Q: What surface of the target does the binder cover?

A: The target is a phosphodiester glycosidase family protein from Paenibacillus. The binder covers its N-terminal strand, the loop that follows, and an adjoining patch of hydrophobic and charged side chains. The structures and all changes in binding described here come from calculation, not experiment.

Q: These are the starting sequences.

Target: MQTVTVSLLHPSVKLDAVLAGNTVGKTEALASIAKRSNAAAAINGTFFDAYTKGTYYAPYGYIISGGKMLKNSPGDKRTVFAYDGNLLAELIPGSEFKNRFDSGSIQGALQAGPRLLVNGKVSLNVLAEGFKDPKILTGGGSRSALGLTRDHKLILLTSGGATIPQLAEIMKQAGAYQAMNLDGGASSGLYYNGKYLTTPGRLISNALVVQTK

Binder: QRRRDVEEIFELLEEMADEEDRAALRRVRRTGSFDEKLELFSRFSIERLEDIRESGGDREEIERQRERLRRIFRKMREVVAKSGDGPPIETVRQ

This is the structural model for those sequences.
């Protein structure tokens, strides 16, 4: 288990959702995304079509950066991590996200899931979020997750092997009050201070980066 | 400025709170350390975000409450900036 904990109240902290190659449909190494973003930390982002036979690696879910919708995902019920210009962050049900984005305050967001914790308690509604993949429903594997604490910290976490219920408990024990799953398996990666804490087994579509001055 | 910003945050939180929460806010406002006040601000703001999301209330009222929370969070960041407290990345665990 690897973690990085970030103070969202610290004035030097910035977040960004960064696409591989700065465009939808590409892949890139997590460390490459982190380095060109001058990131202190980074974690892999949304699910994507990693096994396409073509050259377009479609990300799945909403992606917002700089207040702009880079990827739309209408009807997608999965959980969205979102933050405004002052890094007030929240986990938003996918069904509610479009209305929240249209209010104009969202600066960045990444959709994944399932939701793991609501208000400090394990809360799993995996089928209701539309997940059908056995790796999410019942399987174990390498996991990436993020959590928000009651004192406005962002927890970035990777685990070498966990079921979704095990990951929810891991996030609870790590101190998260709200938590969600991110893309996992070979996509799972965590970068800190120039090095991998967890090395992805593949190039990825996008990442959440943490920048400090 | 820090003291005034902290007082403004309490005023905003007390306007949003129900009676039980107001009593807790007033106790910490009077007797709490700076760290206790900052922790309370953070906790209350997170809880209010979830309450607003789930309220199902009038859209204009929901947006007014979100704007109040954004104002509170901005002031909390200003308070942290003036205090010089802590590093931006607080823990790395393996």
């Amino acid at each position: 288990m690897q973690t990085v904990t970030v103070s969202l109240l610290h004035p030097s902290v910035k977040l960004d959702a960064v696409l591989a190659g700065n465009t939808v449909g590409k892949t890139e190494a997590l460390a490459s995304i982190a380095k060109r973003s001058n990131a202190a930390a980074a974690i892999n982002g949304t699910f994507f079509d990693a096994y396409t036979k073509g050259t377009y690696y479609a990300p799945y879910g909403y992606i917002i950066s700089g207040g702009k919708m880079l990827k739309n995902s209408p009807g997608d019920k999965r959980t969205v991590f979102a933050y405004d210009g002052n890094l007030l962050a929240e986990l938003i049900p996918g069904s509610e996200f479009k209305n929240r984005f249209d209010s104009g305050s969202i600066q960045g967001a990444l959709q994944a899931g399932p939701r793991l914790l609501v208000n400090g308690k394990v809360s799993l509604n995996v089928l209701a979020e539309g997940f059908k993949d056995p790796k999410i429903l019942t399987g174990g594997g390498s996991r990436s997750a993020l959590g928000l604490t009651r004192d406005h910290k962002l927890i970035l976490l990777t685990s070498g092997g966990a079921t979704i219920p095990q990951l929810a408990e891991i996030m609870k024990q790590a101190g998260a009050y709200q938590a969600m799953n991110l893309d996992g398996g070979a996509s799972s990666g965590l970068y800190y201070n120039g090095k991998y804490l967890t090395t992805p087994g593949r190039l990825i579509s996008n990442a959440l980066v943490v920048q400090t001055k | 400025q820090r003291r005034r910003d902290v007082e403004e945050i309490f005023e905003l939180l007390e306007e949003m709170a129900d009676e039980e929460d107001r009593a807790a806010l007033r106790r910490v406002r009077r007797t709490g350390s700076f760290d206790e006040k900052l922790e309370l601000f953070s906790r209350f703001s997170i809880e209010r975000l979830e309450d607003i999301r789930e309220s199902g209330g009038d859209r204009e009222e929901i947006e007014r409450q979100r704007e109040r929370l954004r104002r509170i969070f901005r002031k909390m960041r200003e308070v942290v900036a003036k205090s010089g407290d802590g590093p931006p990345i607080e823990t790395v665990r393996q």

Each mutant is compared with the reference, the best design so far. What do F73Y and A81R do in binder helix 4?

A: Computed binding is essentially unchanged. Tyr73 keeps the phenylalanine's packing on target Leu9, Asn86, Leu87, Leu88 and His152, adding hydrogen bonds to His152 and the Leu87 backbone. Arg81 rests on target Pro11, as alanine does.

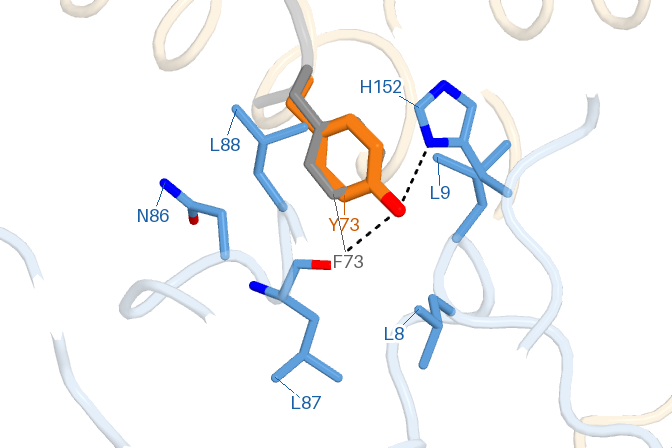
F73Y near target Leu9, Leu88 and His152, with the old side chain gray, the new one orange and target residues blue. These views use one predicted model apiece and draw its polar contacts as dashes; the description keeps to bonds found in a majority of the models.

Q: What about Q94K, at the binder's C-terminus?

A: The score hardly moves. Gln94 only grazes target Met1 and Gln2, and lysine finds no steady partner, so little seems to be at stake.

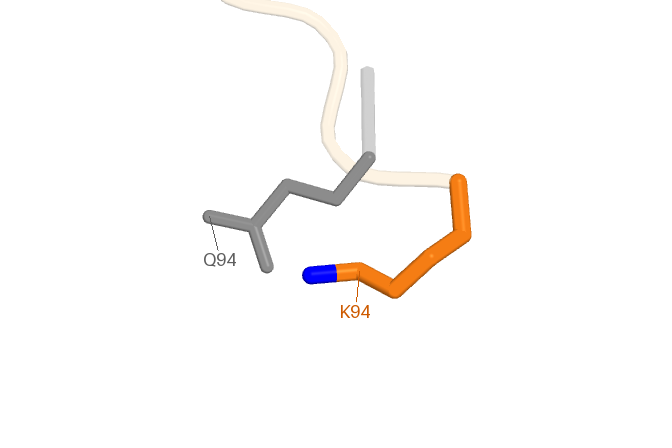
Q94K, with the old binder laid onto the new pose and no target residue near enough to draw.

Q: And R66Q, in helix 4?

A: That is a predicted loss. Arg66 forms a salt bridge with target Glu90 and packs on target Arg100 despite their like charges. The shorter, neutral glutamine only brushes Arg100, so the lost bridge and packing probably outweigh any relief from repulsion.

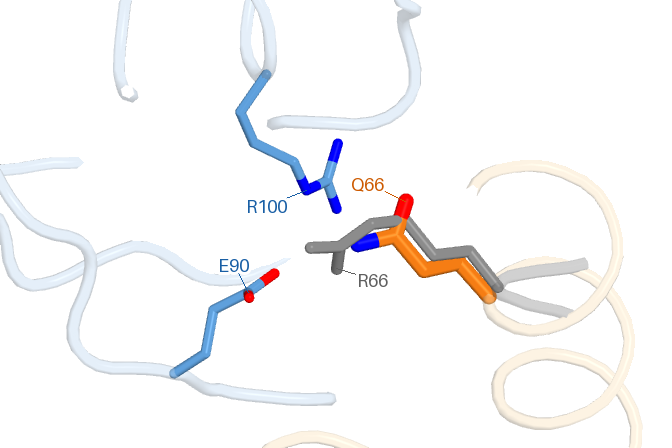
R66Q with target Glu90 and Arg100.

Q: How does R77F in helix 4 fare with Q94S at the terminus?

A: Computed binding falls sharply. Arg77 hydrogen-bonds to the backbone of target Leu8 and packs on Leu9 and Asn86, whereas the mutant cannot be placed reliably. Phenylalanine cannot donate that bond, making it the likelier cause, though it is not tested alone.

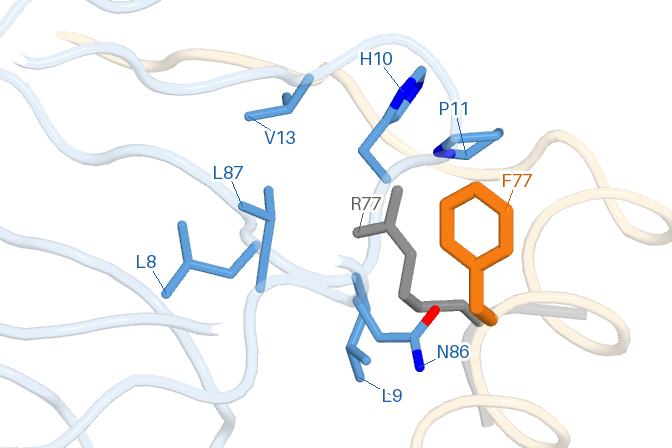
R77F with target Leu8, Leu9 and Asn86.

Q: What about E50Q and R53N in helix 3, with R77E?

A: The mutant is inferior by the score. Position 50 trades a salt bridge with target Arg115 for contacts with Asn119 and Gln178. Position 53 leaves target Pro93 and hydrogen-bonds to Glu90. Glu77 loses the bond to target Leu8 and scarcely reaches the loop. Any of these could contribute.

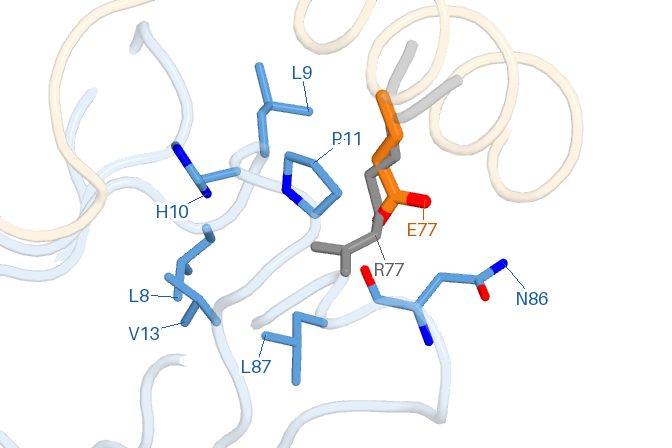
R77E with target Leu8, Leu9 and Asn86.

Q: And F73W, with I89M and R93K in the binder's strand?

A: The calculation shows no real preference. Trp73 keeps the aromatic packing and adds hydrogen bonds to the backbone of target Asn86 and Leu87. Met89 stays on target Val6 and Tyr192, exchanging Thr212 for Ala40 and Val210. Lys93, like arginine, makes only glancing contact.

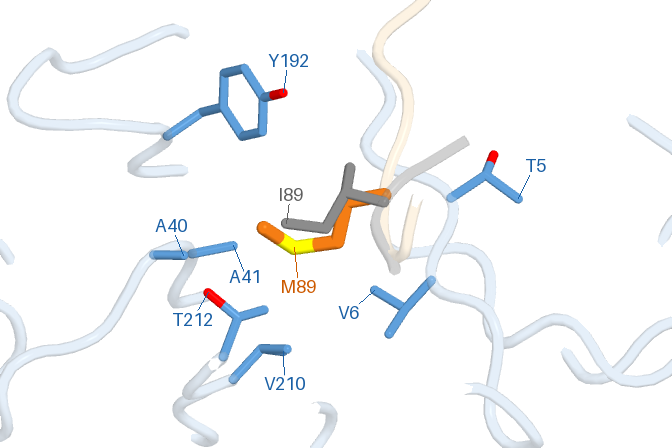
I89M with target Val6, Ala40, Tyr192, Val210 and Thr212.

Q: What happens with R66Y and I89L?

A: Computed binding holds steady. Tyr66 packs on and hydrogen-bonds to target Glu90 and Arg100, while binder Arg53 takes over the salt bridge to Glu90. Reaching these residues may matter more than charge at 66. Leu89 sits much like methionine, also touching target Val4.

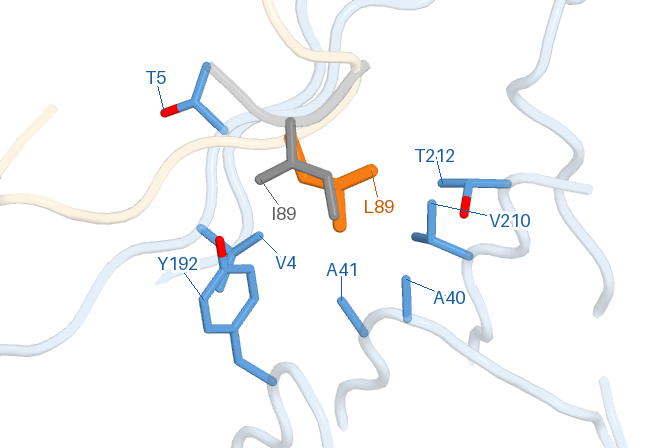
I89L with target Val4, Ala40, Tyr192 and Val210.

Q: What about T91G, in the strand?

A: It is about level by the score. Thr91 only skims target Thr3 and Val4, and glycine skims Thr3 and Tyr192, so this side chain appears dispensable.

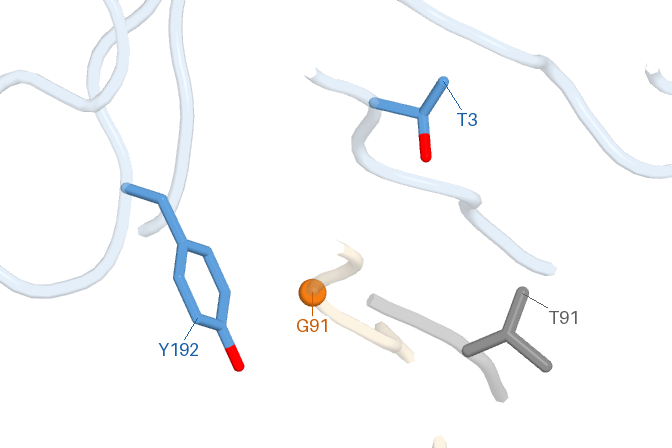
T91G with target Thr3 and Tyr192, the old binder laid onto the new pose.

Q: And R43A, in helix 3?

A: There is no clear predicted change. Arg43 packs against the like-charged target Arg150, while alanine makes a backbone hydrogen bond to it. Lost packing and reduced repulsion may cancel.

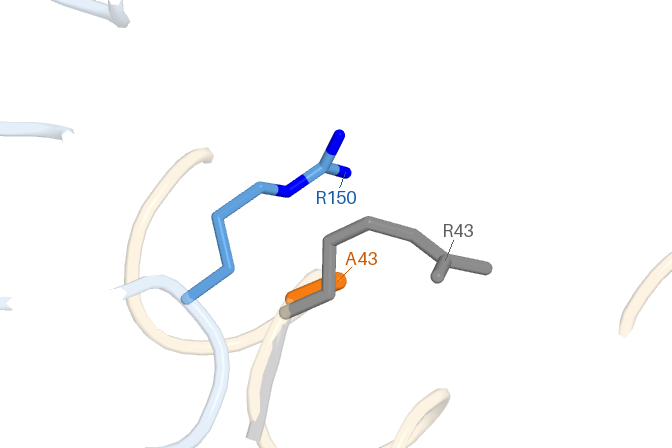
R43A with target Arg150.

Q: How do M76L in helix 4 and V92D in the strand fare?

A: The calculation treats them as neutral. Leu76 packs on target Leu9, as methionine does. Where valine hardly meets target Thr3, Asp92 packs on it and pairs with its backbone, to no evident benefit.

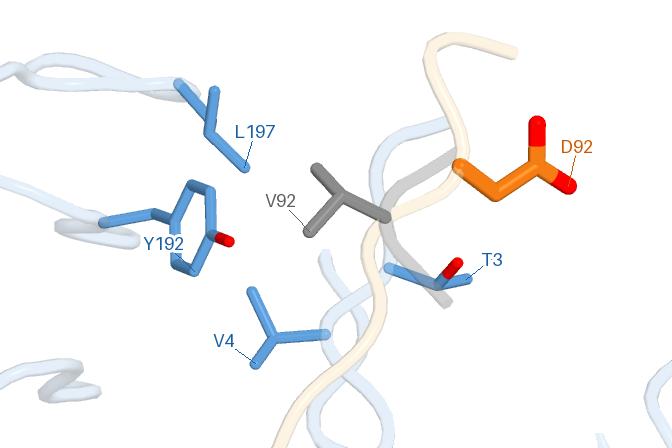
V92D with target Thr3, Val4, Tyr192 and Leu197.

Q: What about S45T and L49T, both in helix 3?

A: They give a large predicted gain, and this mutant becomes the reference. Thr45 hydrogen-bonds to target His152, which serine only grazes. Thr49 largely gives up leucine's packing on target Leu88 and Glu90, while binder Arg53 gains contact with target Glu96. A smaller residue at 49 may let the helix settle better, but neither mutation is isolated.

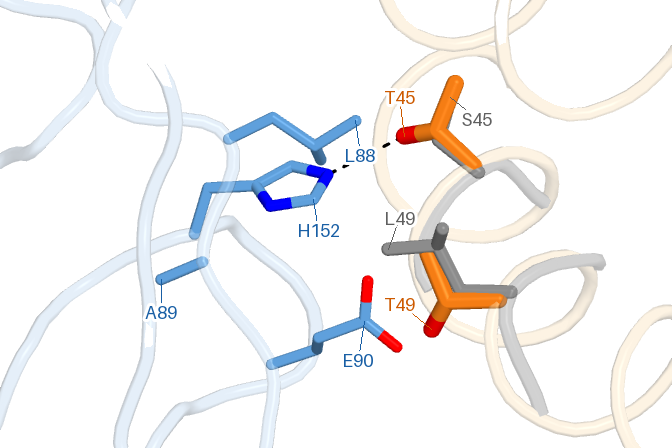
L49T and S45T with target Leu88, Glu90 and His152.

Q: And R66E, with G86N in the loop before the binder's strand?

A: The calculation strongly disfavors them. Glu66 loses arginine's packing on target Arg100, despite its complementary charge. Asn86 hydrogen-bonds to target Ser7 and His10, where glycine has little contact, but binder Glu50 loses its bridge to target Arg115. The loop may need glycine's flexibility, though either mutation could be responsible.

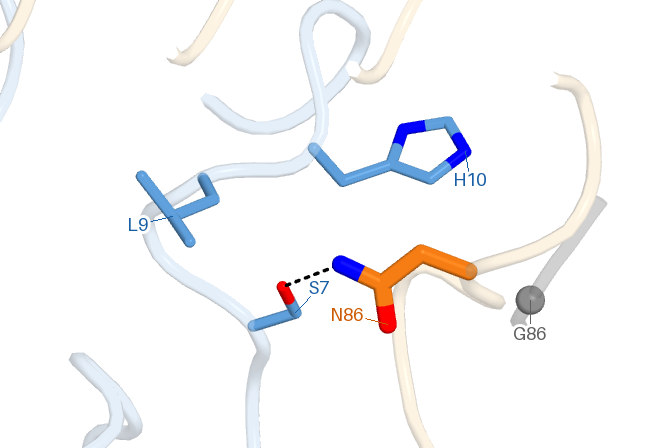
G86N with target Ser7, Leu9 and His10.

Q: What does I46M do in helix 3?

A: Computed binding goes up, and the mutation joins the reference. Methionine packs on the same target residues as isoleucine: Arg150, His152 and Tyr177. Its flexible, unbranched chain may fit them better, but the contacts alone do not explain the gain.

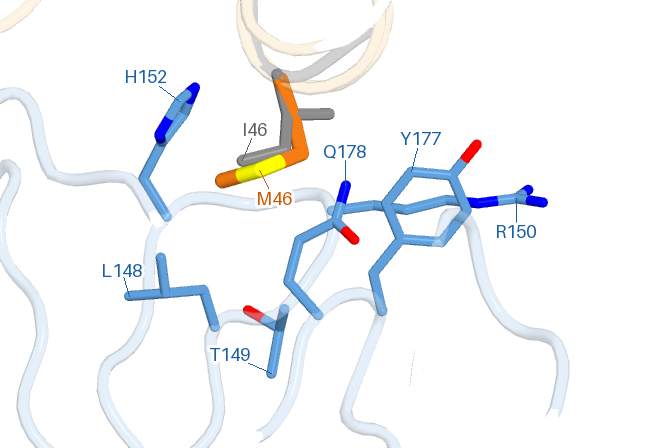
I46M with target Arg150, His152 and Tyr177.

Q: What about A81G in helix 4 and P87N in the loop?

A: The score stays much the same. Gly81 loses most of alanine's contact with target Pro11, which binder Arg77 picks up. Position 87 remains marginal, grazing target Tyr192 instead of His10.

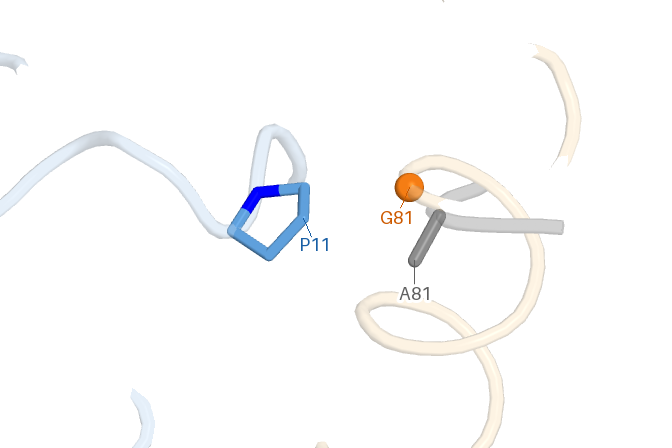
A81G with target Pro11.

Q: And T45S and E47F in helix 3, with G86N?

A: The result is a large predicted loss. Ser45 keeps the hydrogen bond to target His152. Phe47 has no steady contact, whereas glutamate packs on target Tyr177, and binder Met46 also leaves that tyrosine. Asn86 keeps glycine's backbone bond to target His10 and adds one to Ser7. G86N is again suspect, but never appears alone.

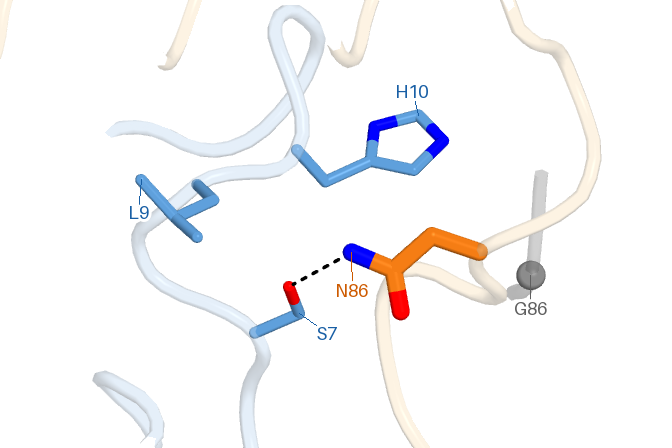
G86N with target Ser7, Leu9 and His10.

Q: How does D85Y fare in the loop?

A: Predicted binding is about the same. Tyrosine packs on target His10 and Pro11, where aspartate only brushes His10. The contacts do not show why this brings no advantage.

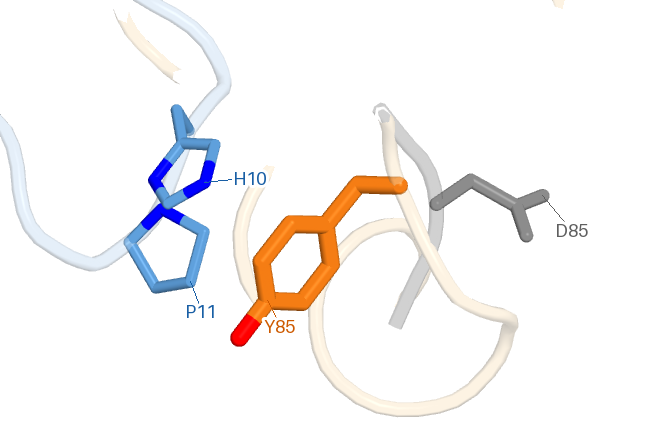
D85Y with target His10 and Pro11.

Q: What about R43W and E47D in helix 3, with P88A in the loop?

A: This mutant is superior by the score and becomes the reference. Trp43 packs on target Arg150 without arginine's positive charge. Asp47 keeps glutamate's packing on target Tyr177, adding a hydrogen bond to it and a salt bridge with Arg150. Ala88 loses contact with target Thr212 but keeps the backbone bond to Ser7. Better charge matching around Arg150 is plausible, though no mutation can be credited separately.

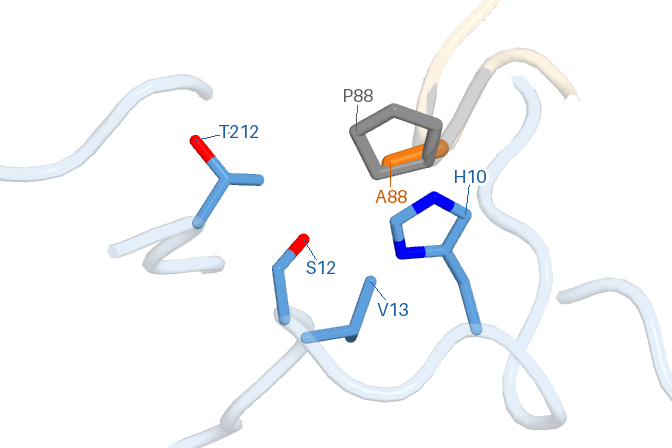
P88A with target His10, Ser12, Val13 and Thr212.

Q: Which design is best overall?

A: That last mutant, which is far superior to the start by the score and has a confidently predicted interface. It carries R43W, S45T, I46M, E47D, L49T and P88A.

Final binder: QRRRDVEEIFELLEEMADEEDRAALRRVRRTGSFDEKLELFSWFTMDRTEDIRESGGDREEIERQRERLRRIFRKMREVVAKSGDGPAIETVRQ

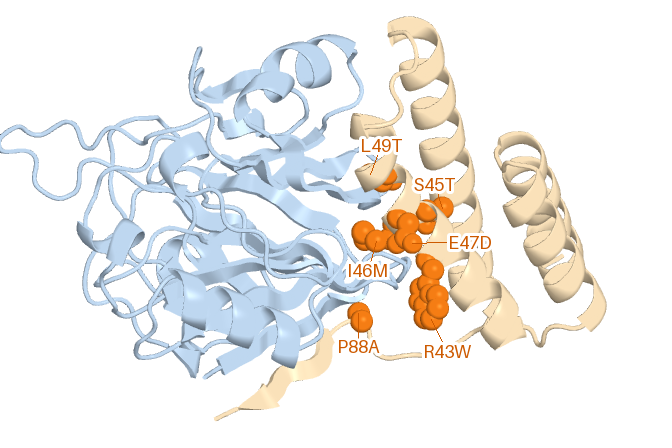
The whole final complex, with the target pale blue, the binder pale orange and side chains that differ from the start as orange spheres.

Q: What does this target want from a binder?

A: In helix 3, the predictions favor flexible, hydrophobic Met46 against target Arg150, His152 and Tyr177. They favor small, polar Thr45 and Thr49 as a pair, and Trp43 and Asp47 beside target Arg150, in combination with Ala88. Acidic Glu50 complements target Arg115, and Arg53 reaches target Glu90 and Glu96.

In helix 4, they favor an aromatic residue at 73 against target Leu9 and Leu88, Arg77 bonding to the target loop's backbone, and arginine or tyrosine at 66 to reach target Arg100. The binder's strand pairs with the target's N-terminal strand through backbone bonds, with isoleucine, leucine or methionine at 89 on target Val6 and Tyr192. Side chains at 91 to 94 appear to matter little.

The predictions argue against glutamine at 66. Mutants containing R66E, R77F, R77E, E47F or G86N are also disfavored, although each comes with other mutations. Extra hydrogen bonds or packing do not by themselves ensure a predicted gain.